Biochemist: The target is acylphosphatase from Candidatus Methanollivieraceae: MRLKAMISGRVHDIGYRVFLTNIALEFGTDRFNVFNTFMEGKESVVCLIDAEEEILNALKERINTQIPDGVIIEEIKYADYKNTVPPIERCMQVLKNRRFLACENVPQQNVSFCVHQIRDLIAFSRHEIKDFVAYANL

The starting binder is a nanobody: QVQLQESGGGLVQAGGSLRLSCKASGIISRFTFITWYRQAPGKERELVALIYSDGETNTVDSVKGRFTISRDNVQNTVYLEMNNLKPEDTAVYYCNAENVIRDEDYWGQGTQVTVSS

Co-folded model of the target and the binder:
């Protein structure tokens, strides 16, 4: 099943796309895309996920209940998505290429950590995902 | 309703270059992302490169360093610059424009690229 989540608020360049990608990795989701956009002039993040219904429900629960420091969520909309969701490695490549911009709004003491999280995304195996997520949440 | 028209395909020798264009009949900056796909004979259609509304790009590993996606919001055109072309790049190349927020999805008719050795 394919889902889109449209998340509006203070969500750009504070590590939120990295946080969402790590949740997808934790659930073993290999079809995932995340990107910044604007909806009605508001900062927004869109997630596209192709996974089993149980995984989609668990992802929605995590998105609704786990809000990283510095993130402010004003609205979340869920809908069915009908198009192809690319392999997760593609959004990881985008985050890696823009690692300094993806971390632009994190507190200064956390910038180096945020940048290293992006660099390490593609190096982790599924067995190491739990440890990487714990590291990312610092 | 938006129409997409690809152009710039043709026959080229290995090692050569081509630039594909995808001209839109409407404003392309409203799309969430625009994607180039290709389909070789007897193979499934595959994603080649995409460009997000903020200008960020992504390319597949098989063409990384050889292909570059870009756009011109004034001309409402997306480009695929293809360098160091190889016979395995032979395919019909398709442009796709999507607005994920509005559930909009548009495809061009495709342009043939043939790379001879």
């Amino acid at each position: 099943m394919r889902l889109k989540a449209m998340i509006s608020g203070r969500v750009h360049d504070i590590g939120y796309r990295v946080f969402l990608t790590n949740i997808a990795l934790e659930f073993g989701t290999d079809r995932f895309n995340v990107f910044n956009t604007f909806m009605e002039g508001k900062e927004s993040v869109v997630c596209l996920i192709d996974a089993e219904e149980e995984i989609l429900n668990a992802l929605k629960e995590r998105i609704n209940t786990q809000i990283p420091d510095g993130v402010i969520i004003e609205e979340i909309k869920y809908a069915d998505y009908k198009n192809t969701v690319p392999p997760i490695e593609r959004c990881m490549q985008v985050l890696k290429n823009r690692r300094f911009l993806a971390c632009e709004n994190v507190p200064q003491q956390n910038v180096s950590f945020c940048v290293h999280q992006i660099r390490d995304l593609i190096a982790f195996s599924r067995h190491e995902i739990k440890d990487f997520v714990a590291y990312a949440n610092l | 309703q938006v129409q997409l028209q690809e152009s710039g395909g043709g026959l080229v020798q290995a090692g050569g270059s081509l630039r594909l264009s995808c001209k839109a009949s409407g404003i392309i900056s409203r799309f969430t992302f625009i994607t180039w796909y290709r389909q070789a004979p007897g193979k499934e259609r595959e994603l080649v490169a995409l460009i997000y509304s903020d200008g960020e790009t992504n390319t597949v590993d098989s063409v990384k360093g050889r292909f570059t996606i870009s756009r011109d919001n004034v001309q409402n055109t997306v480009y695929l610059e293809m360098n160091n072309l190889k016979p395995e790049d032979t395919a019909v190349y398709y442009c796709n424009a999507e607005n994920v927020i509005r559930d909009e999805d548009y495809w061009g008719q495709g342009t043939q690229v043939t790379v001879s050795s």

How does it sit?

Structural biologist: Every structure and change in binding here comes from a prediction, not a measurement. Numbering runs sequentially along each chain. In CDR1, T32 and F33 rest on the target's strand residue F35. CDR2 reaches target N33 and the helical R90, V94 and R98. CDR3 spans target K4, M6, M39, Y81 and N83.

Biochemist: The first step makes E56Q and N58E in CDR2. E56 touches target V94 and forms a salt bridge with R98, while N58 lies against R90. Does the grip weaken or strengthen?

Structural biologist: Neither, the predicted grip is essentially unchanged, so the baseline stays. Q56 has no steady contact, E58 only grazes the target, and the binder's D54 also loses its bridge to R98. The contacts don't explain why these losses cost so little.

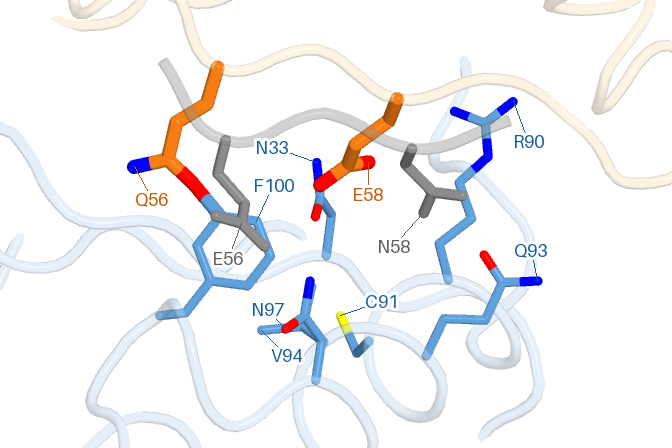
E56Q and N58E near target R90, Q93 and V94, with old side chains gray, new ones orange and target residues blue. Each close-up shows one of several predicted models, with close polar atoms joined by dashes; the text follows the consensus of the predictions, so the two can differ.

Biochemist: Next come Y52D and N58T. CDR2's Y52 hydrogen-bonds to target N33 and rests on F35, and N58 touches R90. True or false: this variant would outperform the baseline.

Structural biologist: True, by a wide predicted margin, and it becomes the baseline. D52 forms a salt bridge with target R90, and T58 and the binder's L50 both lie against that arginine. Gathering around R90 may help, though neither mutation can take sole credit.

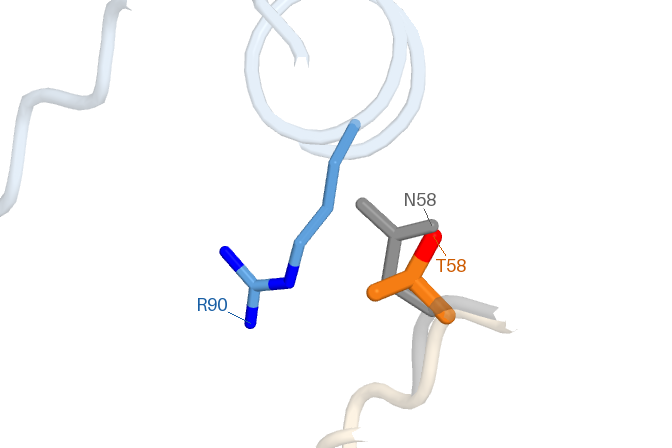
N58T beside target R90, with the old binder laid onto the new pose.

Biochemist: F33 touches target L48, and L50 touches R90. Verdict on F33S with L50Q?

Structural biologist: Strongly detrimental in the model, so both are dropped. S33 has no steady contact, Q50 barely reaches the target, the pose shifts, and D52 loses its bridge to R90. Replacing two hydrophobic side chains with polar ones probably removes packing that steadies the binder.

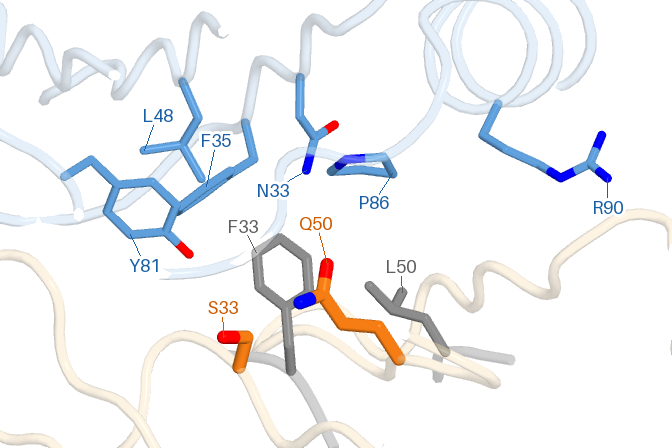
F33S and L50Q near target F35, L48, P86 and R90.

Biochemist: E56 still contacts target V94 and R98, while CDR3's N96 only brushes N83. Do E56T and N96S improve or spoil binding?

Structural biologist: They spoil predicted binding and aren't kept. T56 retains V94 but has no charge to offer R98, and S96 makes no steady contact. The lost salt bridge may matter, but the first step gave it up without penalty, so the cause is uncertain.

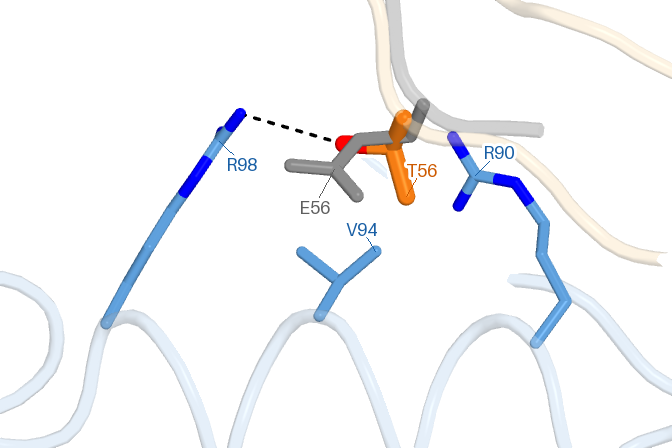
E56T with target R90, V94 and R98.

Biochemist: T32 sits on target F35, and T58 on R90. Are T32N and T58N harmful or helpful?

Structural biologist: Very harmful, by prediction, and the baseline stands. Both asparagines keep those partners, but F33 leaves target L48 and D54 loses its bridge to R98, while I101 gains M6. Threonine's branched shape may seat one or both loops better.

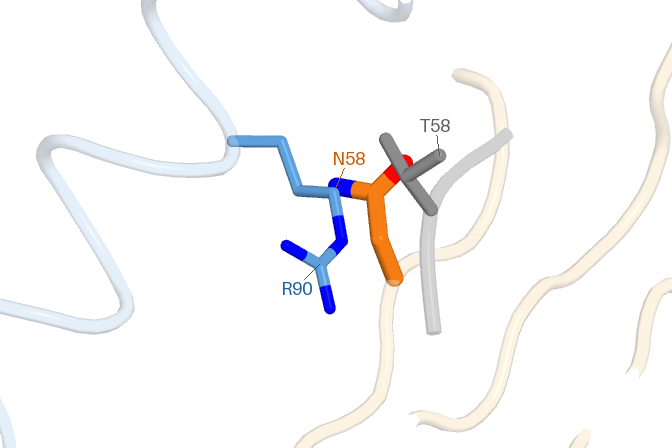
T58N beside target R90.

Biochemist: In CDR3, E98 hydrogen-bonds to target Y81 and N83. V100 bonds to K4 through its backbone and nestles against F35, L48 and Y81. Do E98Y and V100A loosen or tighten the grip?

Structural biologist: The expected grip is far looser, so they're discarded. No reliable pose emerges, leaving no new contacts to read. Plausibly tyrosine can't reproduce the carboxylate's hydrogen bonds, or alanine underfills the hydrophobic patch, or both.

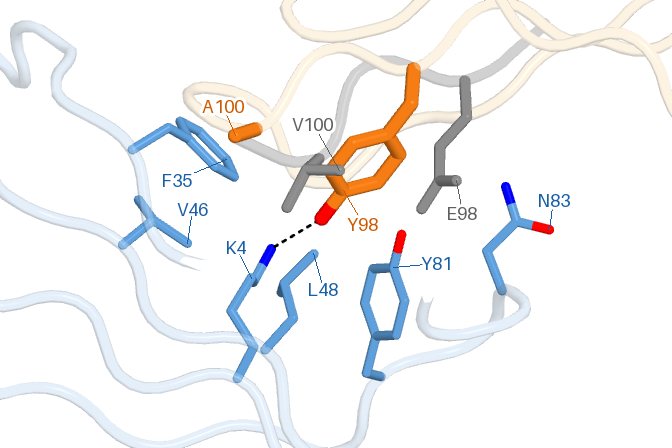
E98Y and V100A with target K4, F35, L48, Y81 and N83.

Biochemist: T32 rests on target F35. True or false: T32H alone would beat the baseline.

Structural biologist: True, it's predicted to bind better and is carried forward. H32 keeps F35 and adds packing and a hydrogen bond with target T37. Elsewhere, I101 gains M6 and V100 loses Y81. The imidazole probably suits this spot by offering both a flat ring and polar nitrogens with longer reach.

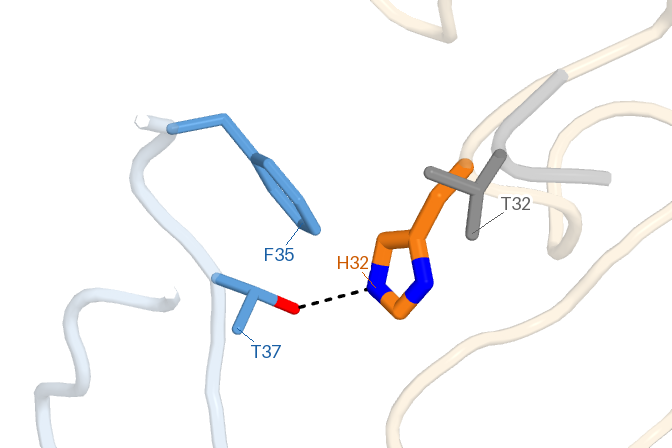
T32H with target F35 and T37.

Biochemist: F33 now touches target F35 and L48, and T58 hydrogen-bonds to R90. Verdict on F33L with T58D?

Structural biologist: Detrimental in the prediction, so the baseline holds. The smaller L33 only skims the target, and D58 touches R90 without the hydrogen bond. Either loss could be responsible.

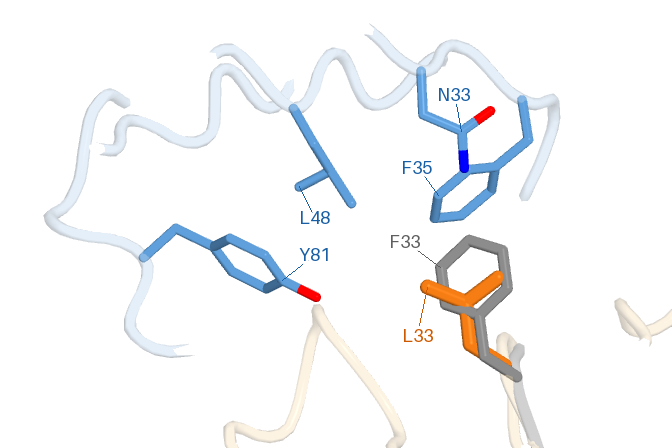
F33L near target N33, F35, L48 and Y81.

Biochemist: Now F33L is paired with D52Y. F33 lies on target F35 and L48, and D52 bridges to R90. Does this improve or spoil binding?

Structural biologist: It greatly improves predicted binding, giving a new baseline. The pose shifts, with L33 on target F35 and the restored Y52 hydrogen-bonding to N33 and packing against N33, F35 and V94. T58 gains hydrogen bonds to Q93 and the R90 backbone, and E56 gains a salt bridge to R17. The pair seems to reseat CDR2 along the helix, so a residue's value likely depends on its neighbors.

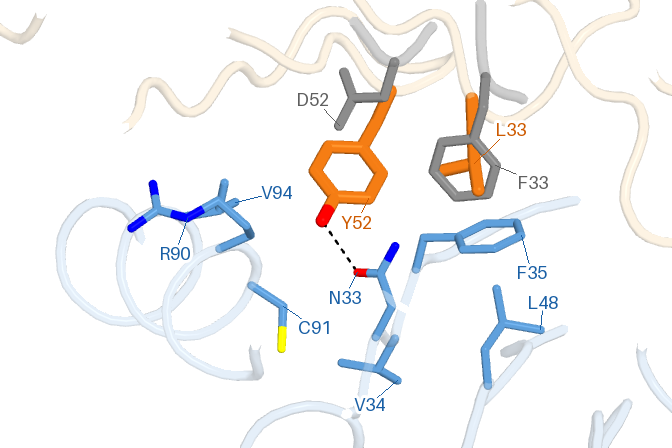
D52Y and F33L with target N33, F35, L48, R90 and V94.

Biochemist: CDR3's I101 touches target M39, and its backbone bonds to K4. Is I101V harmful or helpful?

Structural biologist: Neither, it's roughly neutral in the model, and I101 stays. V101 touches target M6 and M39. Either branched hydrophobic residue apparently suits these methionines.

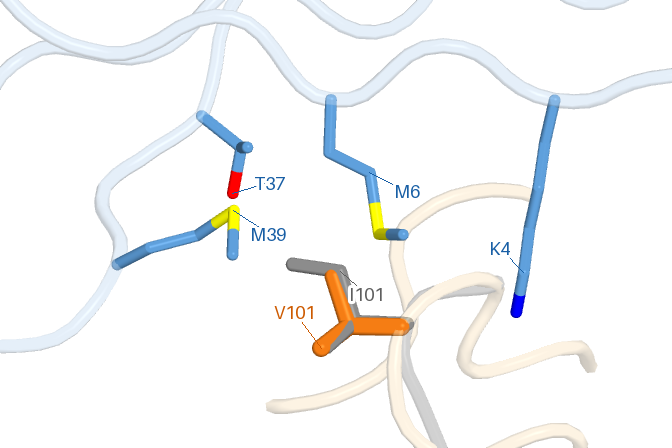
I101V with target K4, M6, T37 and M39.

Biochemist: CDR2's D54 now barely reaches target R17. Does D54E weaken or strengthen the grip?

Structural biologist: The computed grip hardly changes, so D54 remains. E54 lies against target N36 but makes no salt bridge, which suggests a peripheral position in this pose.

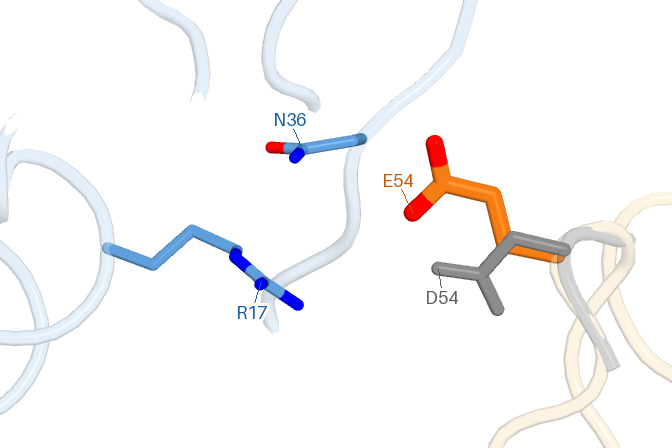
D54E near target R17 and N36.

Biochemist: T58 hydrogen-bonds to target Q93 and to R90, including its backbone, and packs against R90 and V94. True or false: T58L would outperform the baseline.

Structural biologist: False, it's predicted to underperform and is set aside. L58 packs against target P86, R90 and V94, but its side chain can't hydrogen-bond. The binder's T59 loses its bond to Q93, and E56 its bridge to R17. New framework contacts, including a D61 bridge to R90, evidently don't make up for that network.

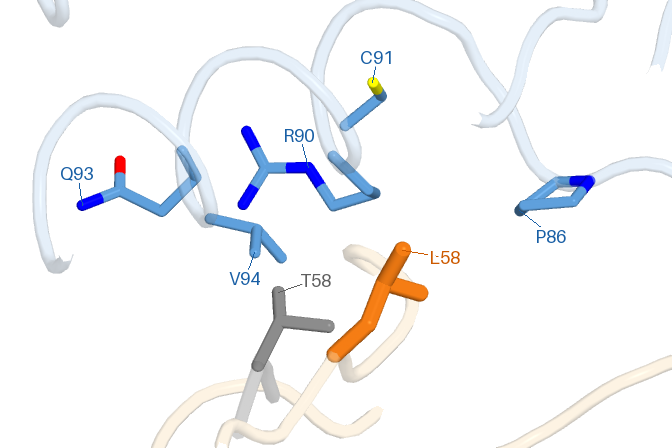
T58L with target P86, R90, Q93 and V94.

Biochemist: Y52 contacts target N33, F35 and V94, and T58 bonds to R90 and Q93. Verdict on Y52V with T58Y?

Structural biologist: Detrimental as modelled, so neither is adopted. The pose shifts, putting V52 against target F35 and R90, and Y58 against P87 and R90. Both positions lose their hydrogen bonds, and L33 leaves F35. Valine is probably too short to reach N33, and tyrosine may be too bulky for threonine's place.

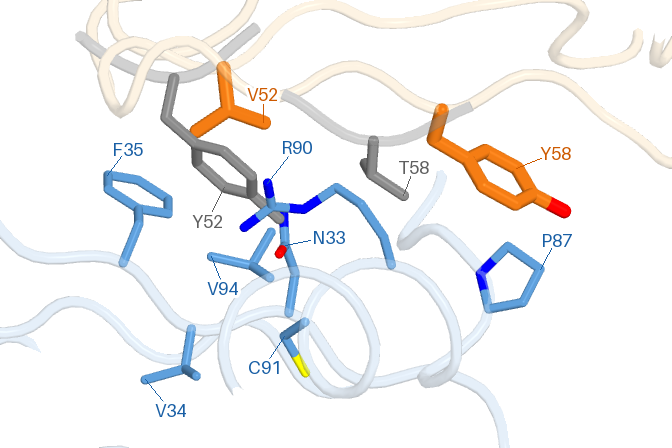
Y52V and T58Y with target N33, F35, P87, R90 and V94.

Biochemist: Y52 has those same contacts, and CDR3's D103 forms a salt bridge with target K4. Do Y52M and D103G improve or spoil binding?

Structural biologist: They badly spoil predicted binding, and the baseline is retained. M52 keeps only target F35, G103 barely meets K4, and T58 loses its hydrogen bonds to R90 and Q93. Polar anchors go in two loops at once, so the blame can't be divided.

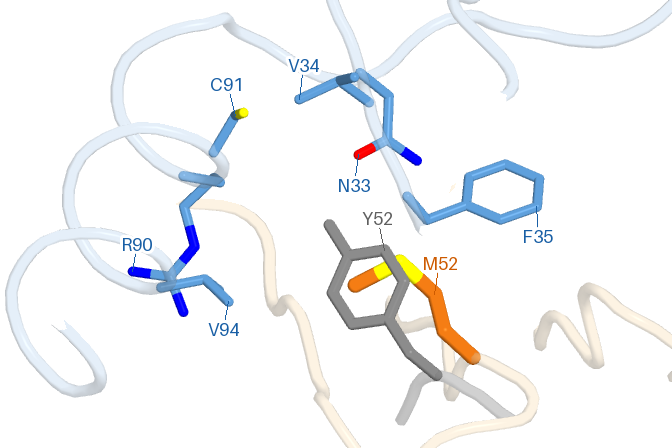
Y52M with target N33, F35, R90 and V94.

Biochemist: T58 bonds to target R90 and Q93. Is T58D by itself harmful or helpful?

Structural biologist: Harmful, the model says, so T58 stays. D58 gains a salt bridge with target R90 but gives up threonine's hydrogen bonds, while T59 loses its bond to Q93 and Y52 leaves V94. A hydroxyl can donate to a backbone carbonyl and a carboxylate can't, which may outweigh the matching charge.

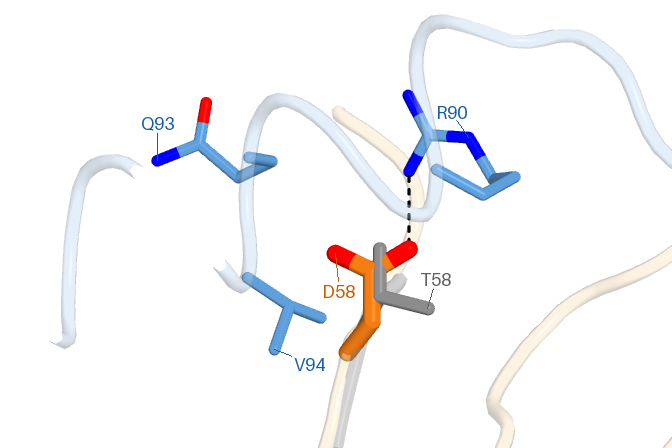
T58D with target R90, Q93 and V94.

Biochemist: Which design comes out best?

Structural biologist: The one with T32H, F33L and N58T, and Y52 restored. It's predicted to bind far better than the start, with a confident interface: QVQLQESGGGLVQAGGSLRLSCKASGIISRFHLITWYRQAPGKERELVALIYSDGETTTVDSVKGRFTISRDNVQNTVYLEMNNLKPEDTAVYYCNAENVIRDEDYWGQGTQVTVSS

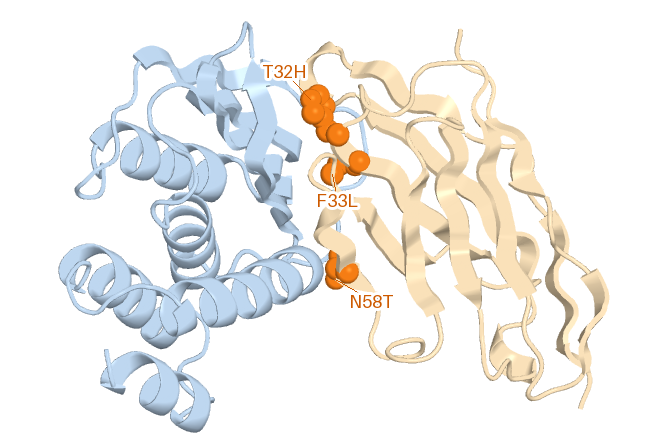
The final complex, with the target pale blue, the binder pale orange and side chains that differ from the start as orange spheres.

Biochemist: So what does this target want from a binder?

Structural biologist: The predictions favor covering its F35 with histidine at binder position 32, which also bonds to T37, and with leucine at 33 paired with tyrosine at 52, which bonds to N33. At 58 they favor threonine, small and able to hydrogen-bond to the target's R90 and Q93, with the T59 backbone alongside and E56 bridging to R17 and R98.

In CDR3, they favor keeping E98 against target Y81 and N83, V100 on the hydrophobic patch and D103 by K4, though those were only changed in pairs. Positions 54 and 101 tolerate conservative swaps. Avoid leucine or aspartate at 58, making 33 and 50 polar together, and trading several hydrogen bonds for extra packing or one salt bridge.